Fitting a minibinder to a putative restriction endonuclease domain

This site poses a problem of mixed chemistry: aromatic and aliphatic side chains lie beside charged residues and loops with exposed backbone. A binder has to cover nonpolar surface without burying polar groups that then lack a partner. The target is a putative restriction endonuclease domain-containing protein from Cyanophyceae, and the binder is a 78-residue minibinder.

Target sequence: MAFWGCHVLKCKVLLRDSTFLIFKVLEREIERLQLDWQVMPATVGIRTDKAKSRIPNLMILTAEQCQEIRNMTTAVIEFPPLLVVEIVSPGNADDDYRYKRSEYAVRGIPEYWIIDPMSLKISVLTLISGFYELAEFNQEDRIISVTFPDLKLTPQMVFE

Starting binder: SPEEEELEAFLEDLLNNGAKSVDEVLDKLRKKVDSIDIIASGQEGDVKRAFALVNGKFKLFLKYDADEKDWEMMFSER

Folding the sequences together gives this model.
Amino acid sequence: MAFWGCHVLKCKVLLRDSTFLIFKVLEREIERLQLDWQVMPATVGIRTDKAKSRIPNLMILTAEQCQEIRNMTTAVIEFPPLLVVEIVSPGNADDDYRYKRSEYAVRGIPEYWIIDPMSLKISVLTLISGFYELAEFNQEDRIISVTFPDLKLTPQMVFE
Amino acid sequence: SPEEEELEAFLEDLLNNGAKSVDEVLDKLRKKVDSIDIIASGQEGDVKRAFALVNGKFKLFLKYDADEKDWEMMFSER
Repeated sequence: MAFWGCHVLKCKVLLRDSTFLIFKVLEREIERLQLDWQVMPATVGIRTDKAKSRIPNLMILTAEQCQEIRNMTTAVIEFPPLLVVEIVSPGNADDDYRYKRSEYAVRGIPEYWIIDPMSLKISVLTLISGFYELAEFNQEDRIISVTFPDLKLTPQMVFE
Repeated sequence: SPEEEELEAFLEDLLNNGAKSVDEVLDKLRKKVDSIDIIASGQEGDVKRAFALVNGKFKLFLKYDADEKDWEMMFSER
């Protein structure tokens, strides 16, 4: 991947290289599999409680789900996306590893990725009977995703 | 591609020359391109976000925080 669009902006690089790389990797896999899915950067909120929502760094919606939110002034979904990706901010790991993990499980999101640049780890959480089962990957470990079983992605590719 | 480079430069110029809202940027972009299809948008407090398909082939993400006066942009062809 190419690093695009952030070079000369006064707020540049607020979309981390990790986010853009993961976006392109997932879009390429979706295209390869000829799936009618859309990778959404941080635009759409996920309802987690009455009057509360989260806007994850990335999520994947089907074309049908995208159609449901088309033309909404502020898109907030009441259904689970197929996959959510969060990138850990320094000093705020509990939000991703504890609070969002619980909220997204209650929402019924089948797969949740935590990208942790501080520990250089990627955690893939798979929803099994209402609870997330966490698998942790580092270095050259190939990430194991139920949503994308043939995906060729390693933490090293994301963090280098 | 030359088209991608031209549009990216145009967008960067708009953001660097004091554009004050996502809607302003999109309105000006609309005059330069053949089509913009809004895939999703959202407003949360002083933060506006939009994700769009431009000319049927470029993915554009824009975020403007009016309180911080900060822009984020992602622009890419598939």

All structures and changes in binding here come from computation, and none has been checked by experiment. Each mutant is made from and compared with the reference, meaning the best design so far. Residues belong to the binder unless identified as the target's.

The first mutant changes Ala50 to Phe and Phe51 to Met in strand 2, and it is a much poorer predicted binder. Phe51 lies against target Phe23, Gln38, Met40, Pro41 and Thr43, whereas methionine loses Gln38 and Thr43 from that set. Position 50 only grazes target Thr43 with either side chain, so the missing ring is the likelier cause. Contacts gained elsewhere do not compensate.

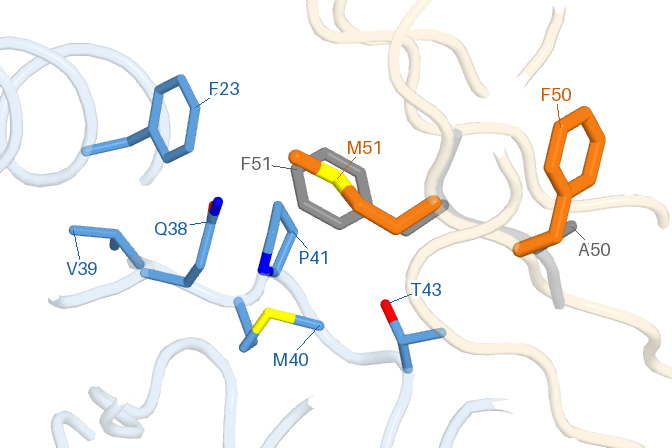
Phe51 to Met and Ala50 to Phe near target Phe23, Met40, Pro41 and Thr43, with old side chains gray, new ones orange and target residues blue. Throughout, dashed lines are the polar contacts of just the one model drawn; a bond that most other predictions lack is treated as absent in the text.

With Ala40 to Gly in strand 1 and Lys59 to Arg in strand 3, predicted affinity decreases. Arginine preserves the lysine's contact with target Phe23 and its salt bridge to target Glu27. Glycine gives up the alanine's packing against target Thr43, and the binder shifts position. Losing that methyl group may loosen the fit, although neither substitution is tested alone.

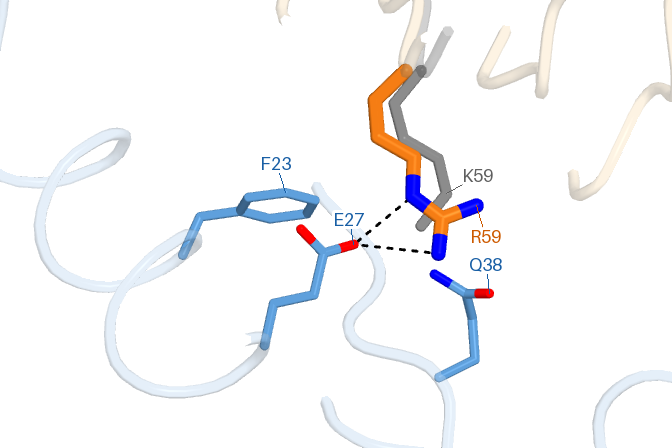
Lys59 to Arg beside target Phe23, Glu27 and Gln38.

Asp37 to Trp, in strand 1, is predicted to destabilize the complex. The salt bridge to target Arg70 becomes a packing contact, and Ser76 loses its hydrogen bond to target Lys24. An indole can stack well against arginine, but here it appears to be worth less than the complementary charge.

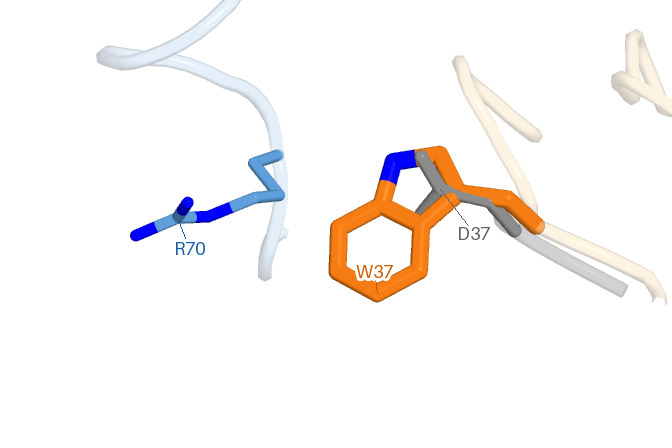
Asp37 to Trp beside target Arg70.

Changing Phe51 to Ile by itself gives a poorer predicted binder. Isoleucine still meets target Met40, Pro41 and Thr43 but no longer reaches target Phe23 or Gln38. Hydrophobicity alone seems insufficient, since the short, branched side chain cannot span the patch as the ring does.

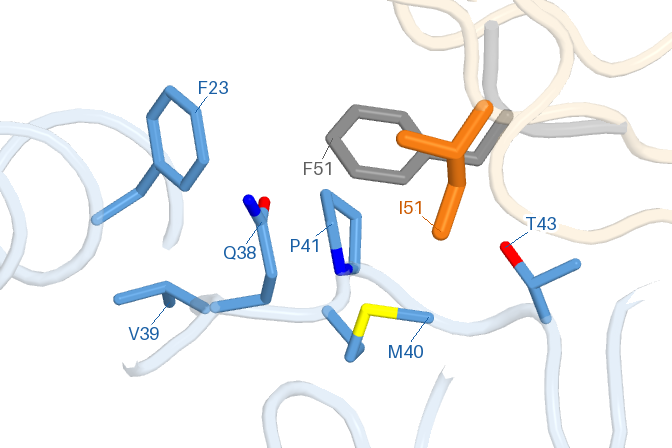
Phe51 to Ile among target Phe23, Gln38, Met40, Pro41 and Thr43.

The next mutant combines Asp37 to Glu, Phe61 to Ile in strand 3 and Phe75 to Tyr in strand 4, and predicted affinity decreases sharply. In the reference, Asp37 pairs with target Arg70, Phe61 covers target Pro41 and Ala42, and Phe75 has no consistent partner. The mutant cannot be placed reliably on the target, so its contacts offer no explanation.

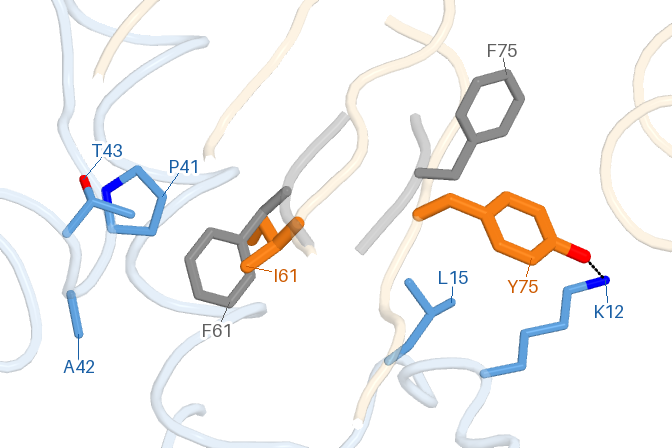
Phe61 to Ile and Phe75 to Tyr with target Lys12, Leu15, Pro41 and Ala42.

Ile39 to Gln and Gln43 to Leu in strand 1, together with Arg78 to Tyr at the C-terminus, leave predicted affinity about the same. Light touches replace the packing of Ile39 on target Met40, the backbone hydrogen bond from Gln43 to target Thr74 and the salt bridge from Arg78 to target Glu27. Either these interactions add little, or new packing between Lys59 and target Glu27 helps offset them. The starting design remains the reference.

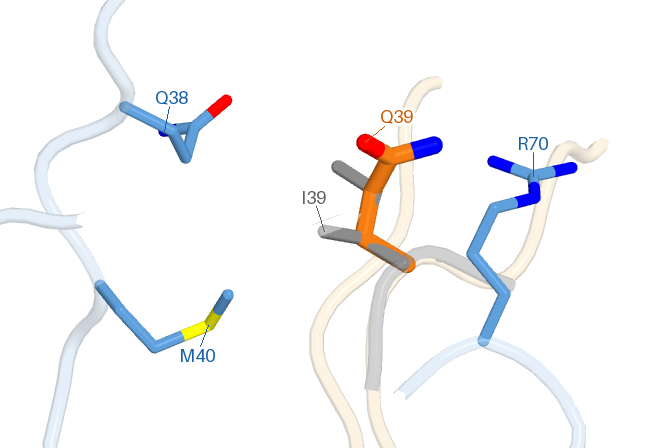
Ile39 to Gln near target Gln38, Met40 and Arg70.

Lys59 to Phe makes a better predicted binder. The salt bridge to target Glu27 disappears, but the ring keeps the contact with target Phe23 and also rests against target Glu27 and Gln38. An exposed ion pair often gains little after the cost of shedding water, so nonpolar packing plausibly serves better here. This mutant becomes the reference.

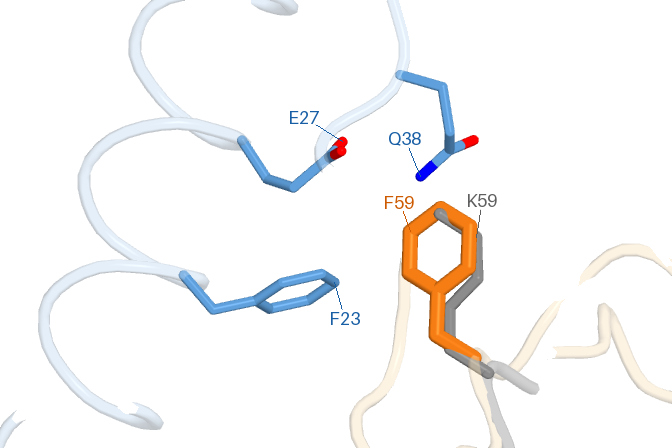
Lys59 to Phe beside target Phe23, Glu27 and Gln38.

Together, Ala40 to Arg, Arg49 to Lys and Phe51 to Lys are predicted to destabilize the complex severely. In the reference, Arg49 in strand 2 hydrogen bonds to the backbone of target Ala42 and lies along target Thr43 and Ile55, while Ala40 and Phe51 pack nearby. No dependable binding mode emerges for the mutant. Putting charges on this largely nonpolar surface is a likely problem, but the blame cannot be divided.

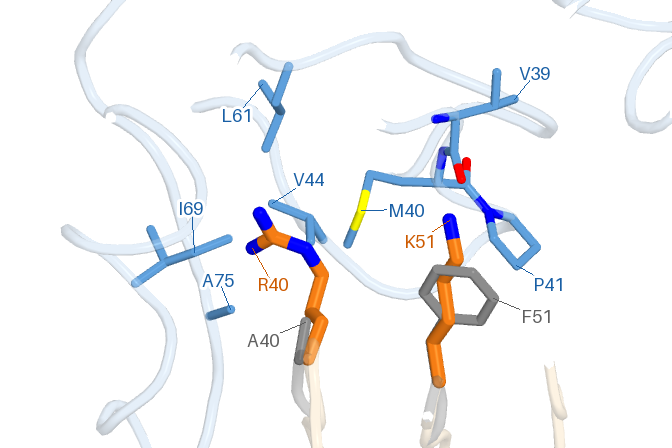
Phe51 to Lys and Ala40 to Arg, overlaid on the earlier design's pose, with target Met40, Pro41, Val44 and Ile69.

Predicted affinity decreases with Arg49 to Leu plus Met74 to Leu in strand 4. Leu74 meets target Leu15, Phe20 and Phe23 just as methionine does. Leu49 retains target Thr43 but loses target Ile55 and the hydrogen bond to target Ala42, and Gln43 lets go of target Thr74. This points toward position 49, where leucine has neither arginine's reach nor its donor groups.

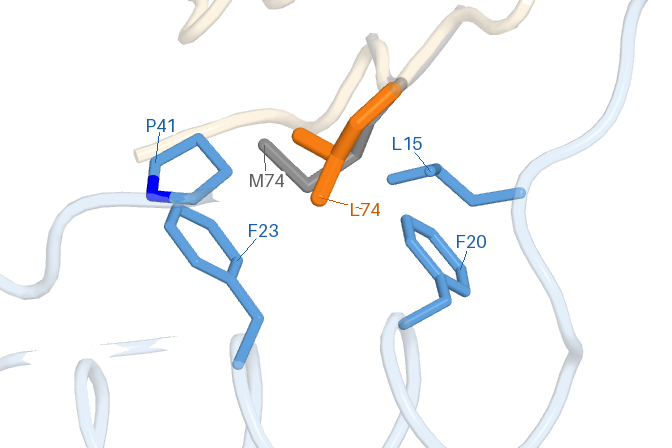
Met74 to Leu among target Leu15, Phe20, Phe23 and Pro41.

A mutant carrying Ile38 to Trp and Ser41 to Tyr, both in strand 1, is a poorer predicted binder. Ile38 brushes target Arg70, while tryptophan finds no lasting contact. Tyr41 keeps the backbone pairing with target Ala75 but loses the serine's hydrogen bond to the backbone of target Thr73. The binder also shifts and the Asp37 salt bridge breaks, suggesting that this edge handles the added bulk poorly.

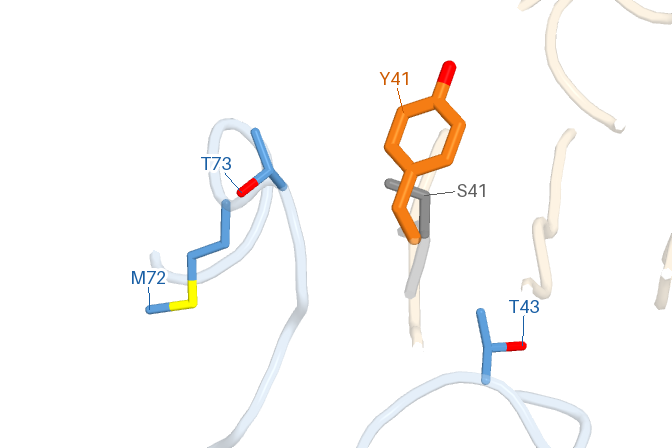
Ser41 to Tyr near target Thr43, Met72 and Thr73.

Phe61 to Val, on its own, causes a large decrease in predicted affinity. Valine holds on to target Pro41 but not target Ala42. In addition, Arg49 leaves target Ile55 and Phe59 leaves target Gln38, so a large ring at 61 may help seat its neighbors as well as cover its own patch.

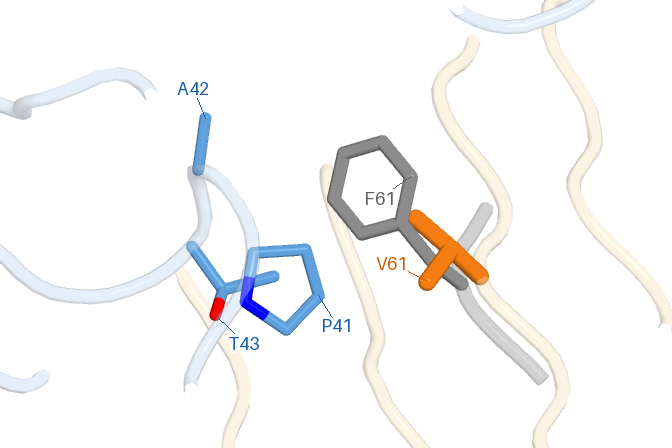
Phe61 to Val beside target Pro41, Ala42 and Thr43.

Combining Phe51 to Leu, Phe61 to Leu and Phe75 to Tyr yields a far poorer predicted binder. Its placement is too uncertain for new contacts to be read. Phe75 only skims target Phe20 in the reference, whereas the other rings flank target Pro41. Given the single substitutions at 51 and 61, removing both rings is the probable cause.

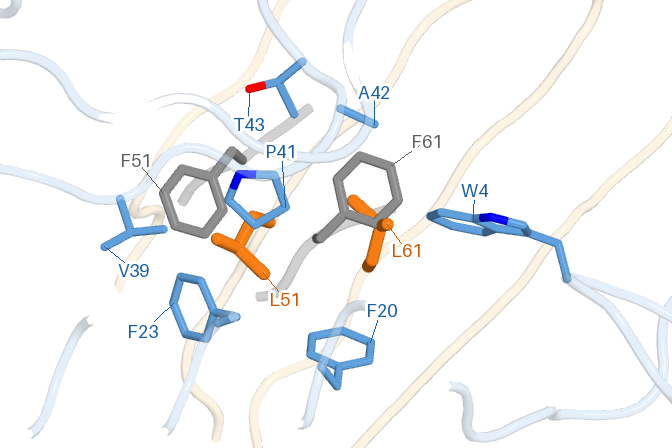
Phe51 to Leu and Phe61 to Leu with target Phe20, Phe23, Pro41 and Ala42.

Asn16 to Asp in helix 1, Ile38 to Val and Phe59 to Lys are jointly predicted to destabilize the complex. Position 16 stays at the fringe near target Lys10 and Cys11, as does position 38 near target Arg70. Lys59 regains its salt bridge but gives up the ring's packing against target Glu27 and Gln38, consistent with a preference for a nonpolar residue there.

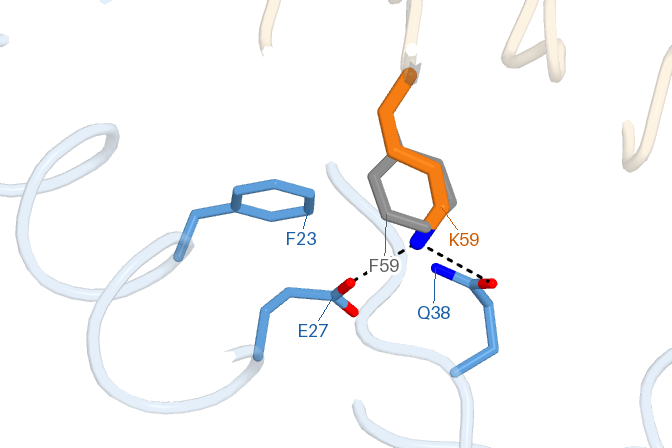
Phe59 to Lys beside target Phe23, Glu27 and Gln38.

With Asp13 to Asn in helix 1 and Phe61 to Trp, predicted affinity increases. Position 13 has no persistent target contact either way. Tryptophan still covers target Pro41 and Ala42 and adds a hydrogen bond to the latter's backbone, which phenylalanine's ring cannot donate. That is a plausible source of the gain, though it is not isolated, and strand 1 also exchanges backbone hydrogen bonds along the target loop from Arg70 to Ala75. Both substitutions are carried forward.

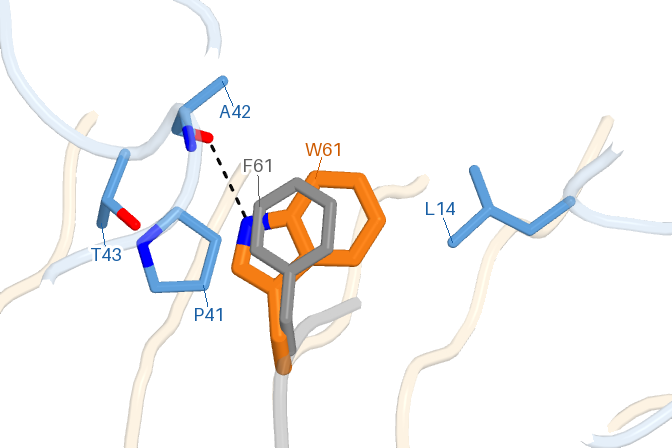
Phe61 to Trp near target Leu14, Pro41, Ala42 and Thr43.

Glu12 to Gly and Asn16 to Asp, both in helix 1, leave predicted affinity essentially unchanged. Position 12 stays out of steady contact, while position 16 goes from grazing target Leu9 and Cys11 to hydrogen bonding with target His7. The binder shifts and Glu72 loses its packing against target Lys12, which may cancel any benefit. Neither substitution is kept.

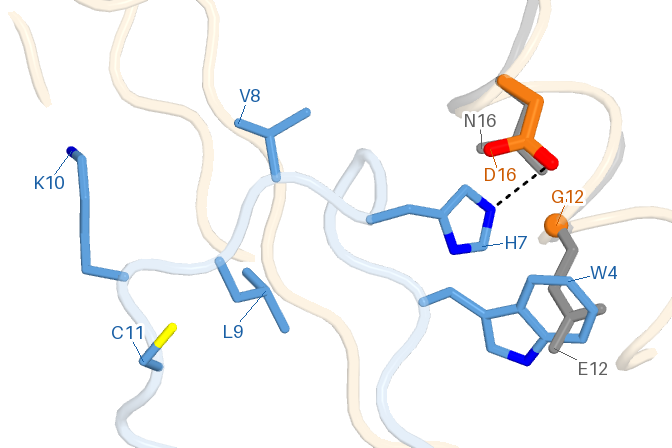
Asn16 to Asp and Glu12 to Gly near target His7, Leu9, Lys10 and Cys11.

Ile39 to Met and Gly42 to Ala in strand 1, along with Phe59 to Val, are predicted to stabilize the complex. Met39 lies against target Gln38, as isoleucine does in the reference. Ala42 packs against target Thr74, which glycine only brushes, and Val59 keeps target Phe23 while losing target Glu27. Strand 1 returns to its earlier hydrogen bonds with target Thr74 and Ala75, and Ser76 bonds to target Lys24. A better-seated strand may explain the result, but no single substitution can claim it. All three are kept.

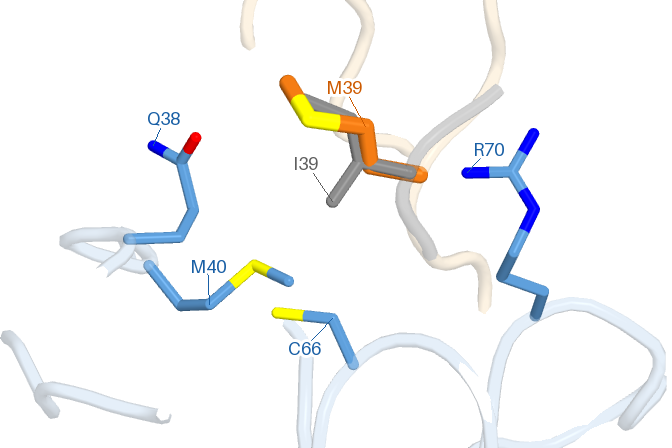
Ile39 to Met near target Gln38, Met40, Cys66 and Arg70.

This mutant is the best design overall and a far better predicted binder than the start. Its net substitutions are Asp13 to Asn, Ile39 to Met, Gly42 to Ala, Lys59 to Val and Phe61 to Trp, and its interface is modelled with confidence.

Final binder: SPEEEELEAFLENLLNNGAKSVDEVLDKLRKKVDSIDIMASAQEGDVKRAFALVNGKFVLWLKYDADEKDWEMMFSER

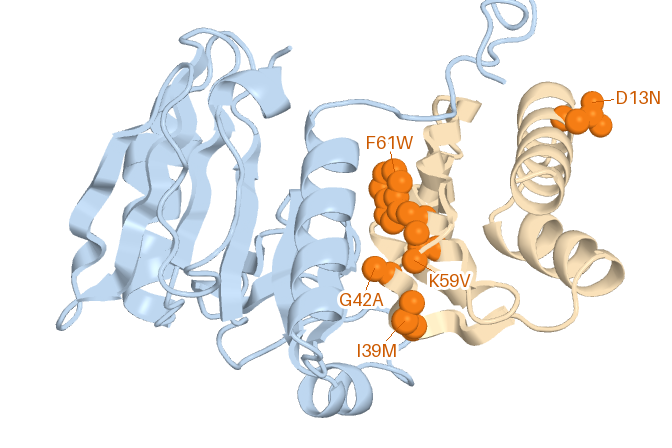
The final complex, with the target pale blue, the binder pale orange and side chains that differ from the start as orange spheres.

Against this target, the predictions favor an aromatic center around target Pro41: phenylalanine at 51, reaching across to target Phe23, and a large ring at 61, where tryptophan also bonds to the backbone of target Ala42. Beside these they favor arginine at 49 and a nonpolar residue at 59. Met74 covers target Leu15, Phe20 and Phe23, while the neighboring Met73 pairs its backbone with target Val13 and Leu15.

Along strand 1, the favored pattern is aspartate at 37 facing target Arg70 and small side chains at 40 to 42, which probably let the backbone approach the target loop. The predictions argue against replacing the rings at 51 and 61 with aliphatic residues and, on evidence from combined substitutions only, against putting charges at 40 and 51 or bulky aromatics at 38 and 41.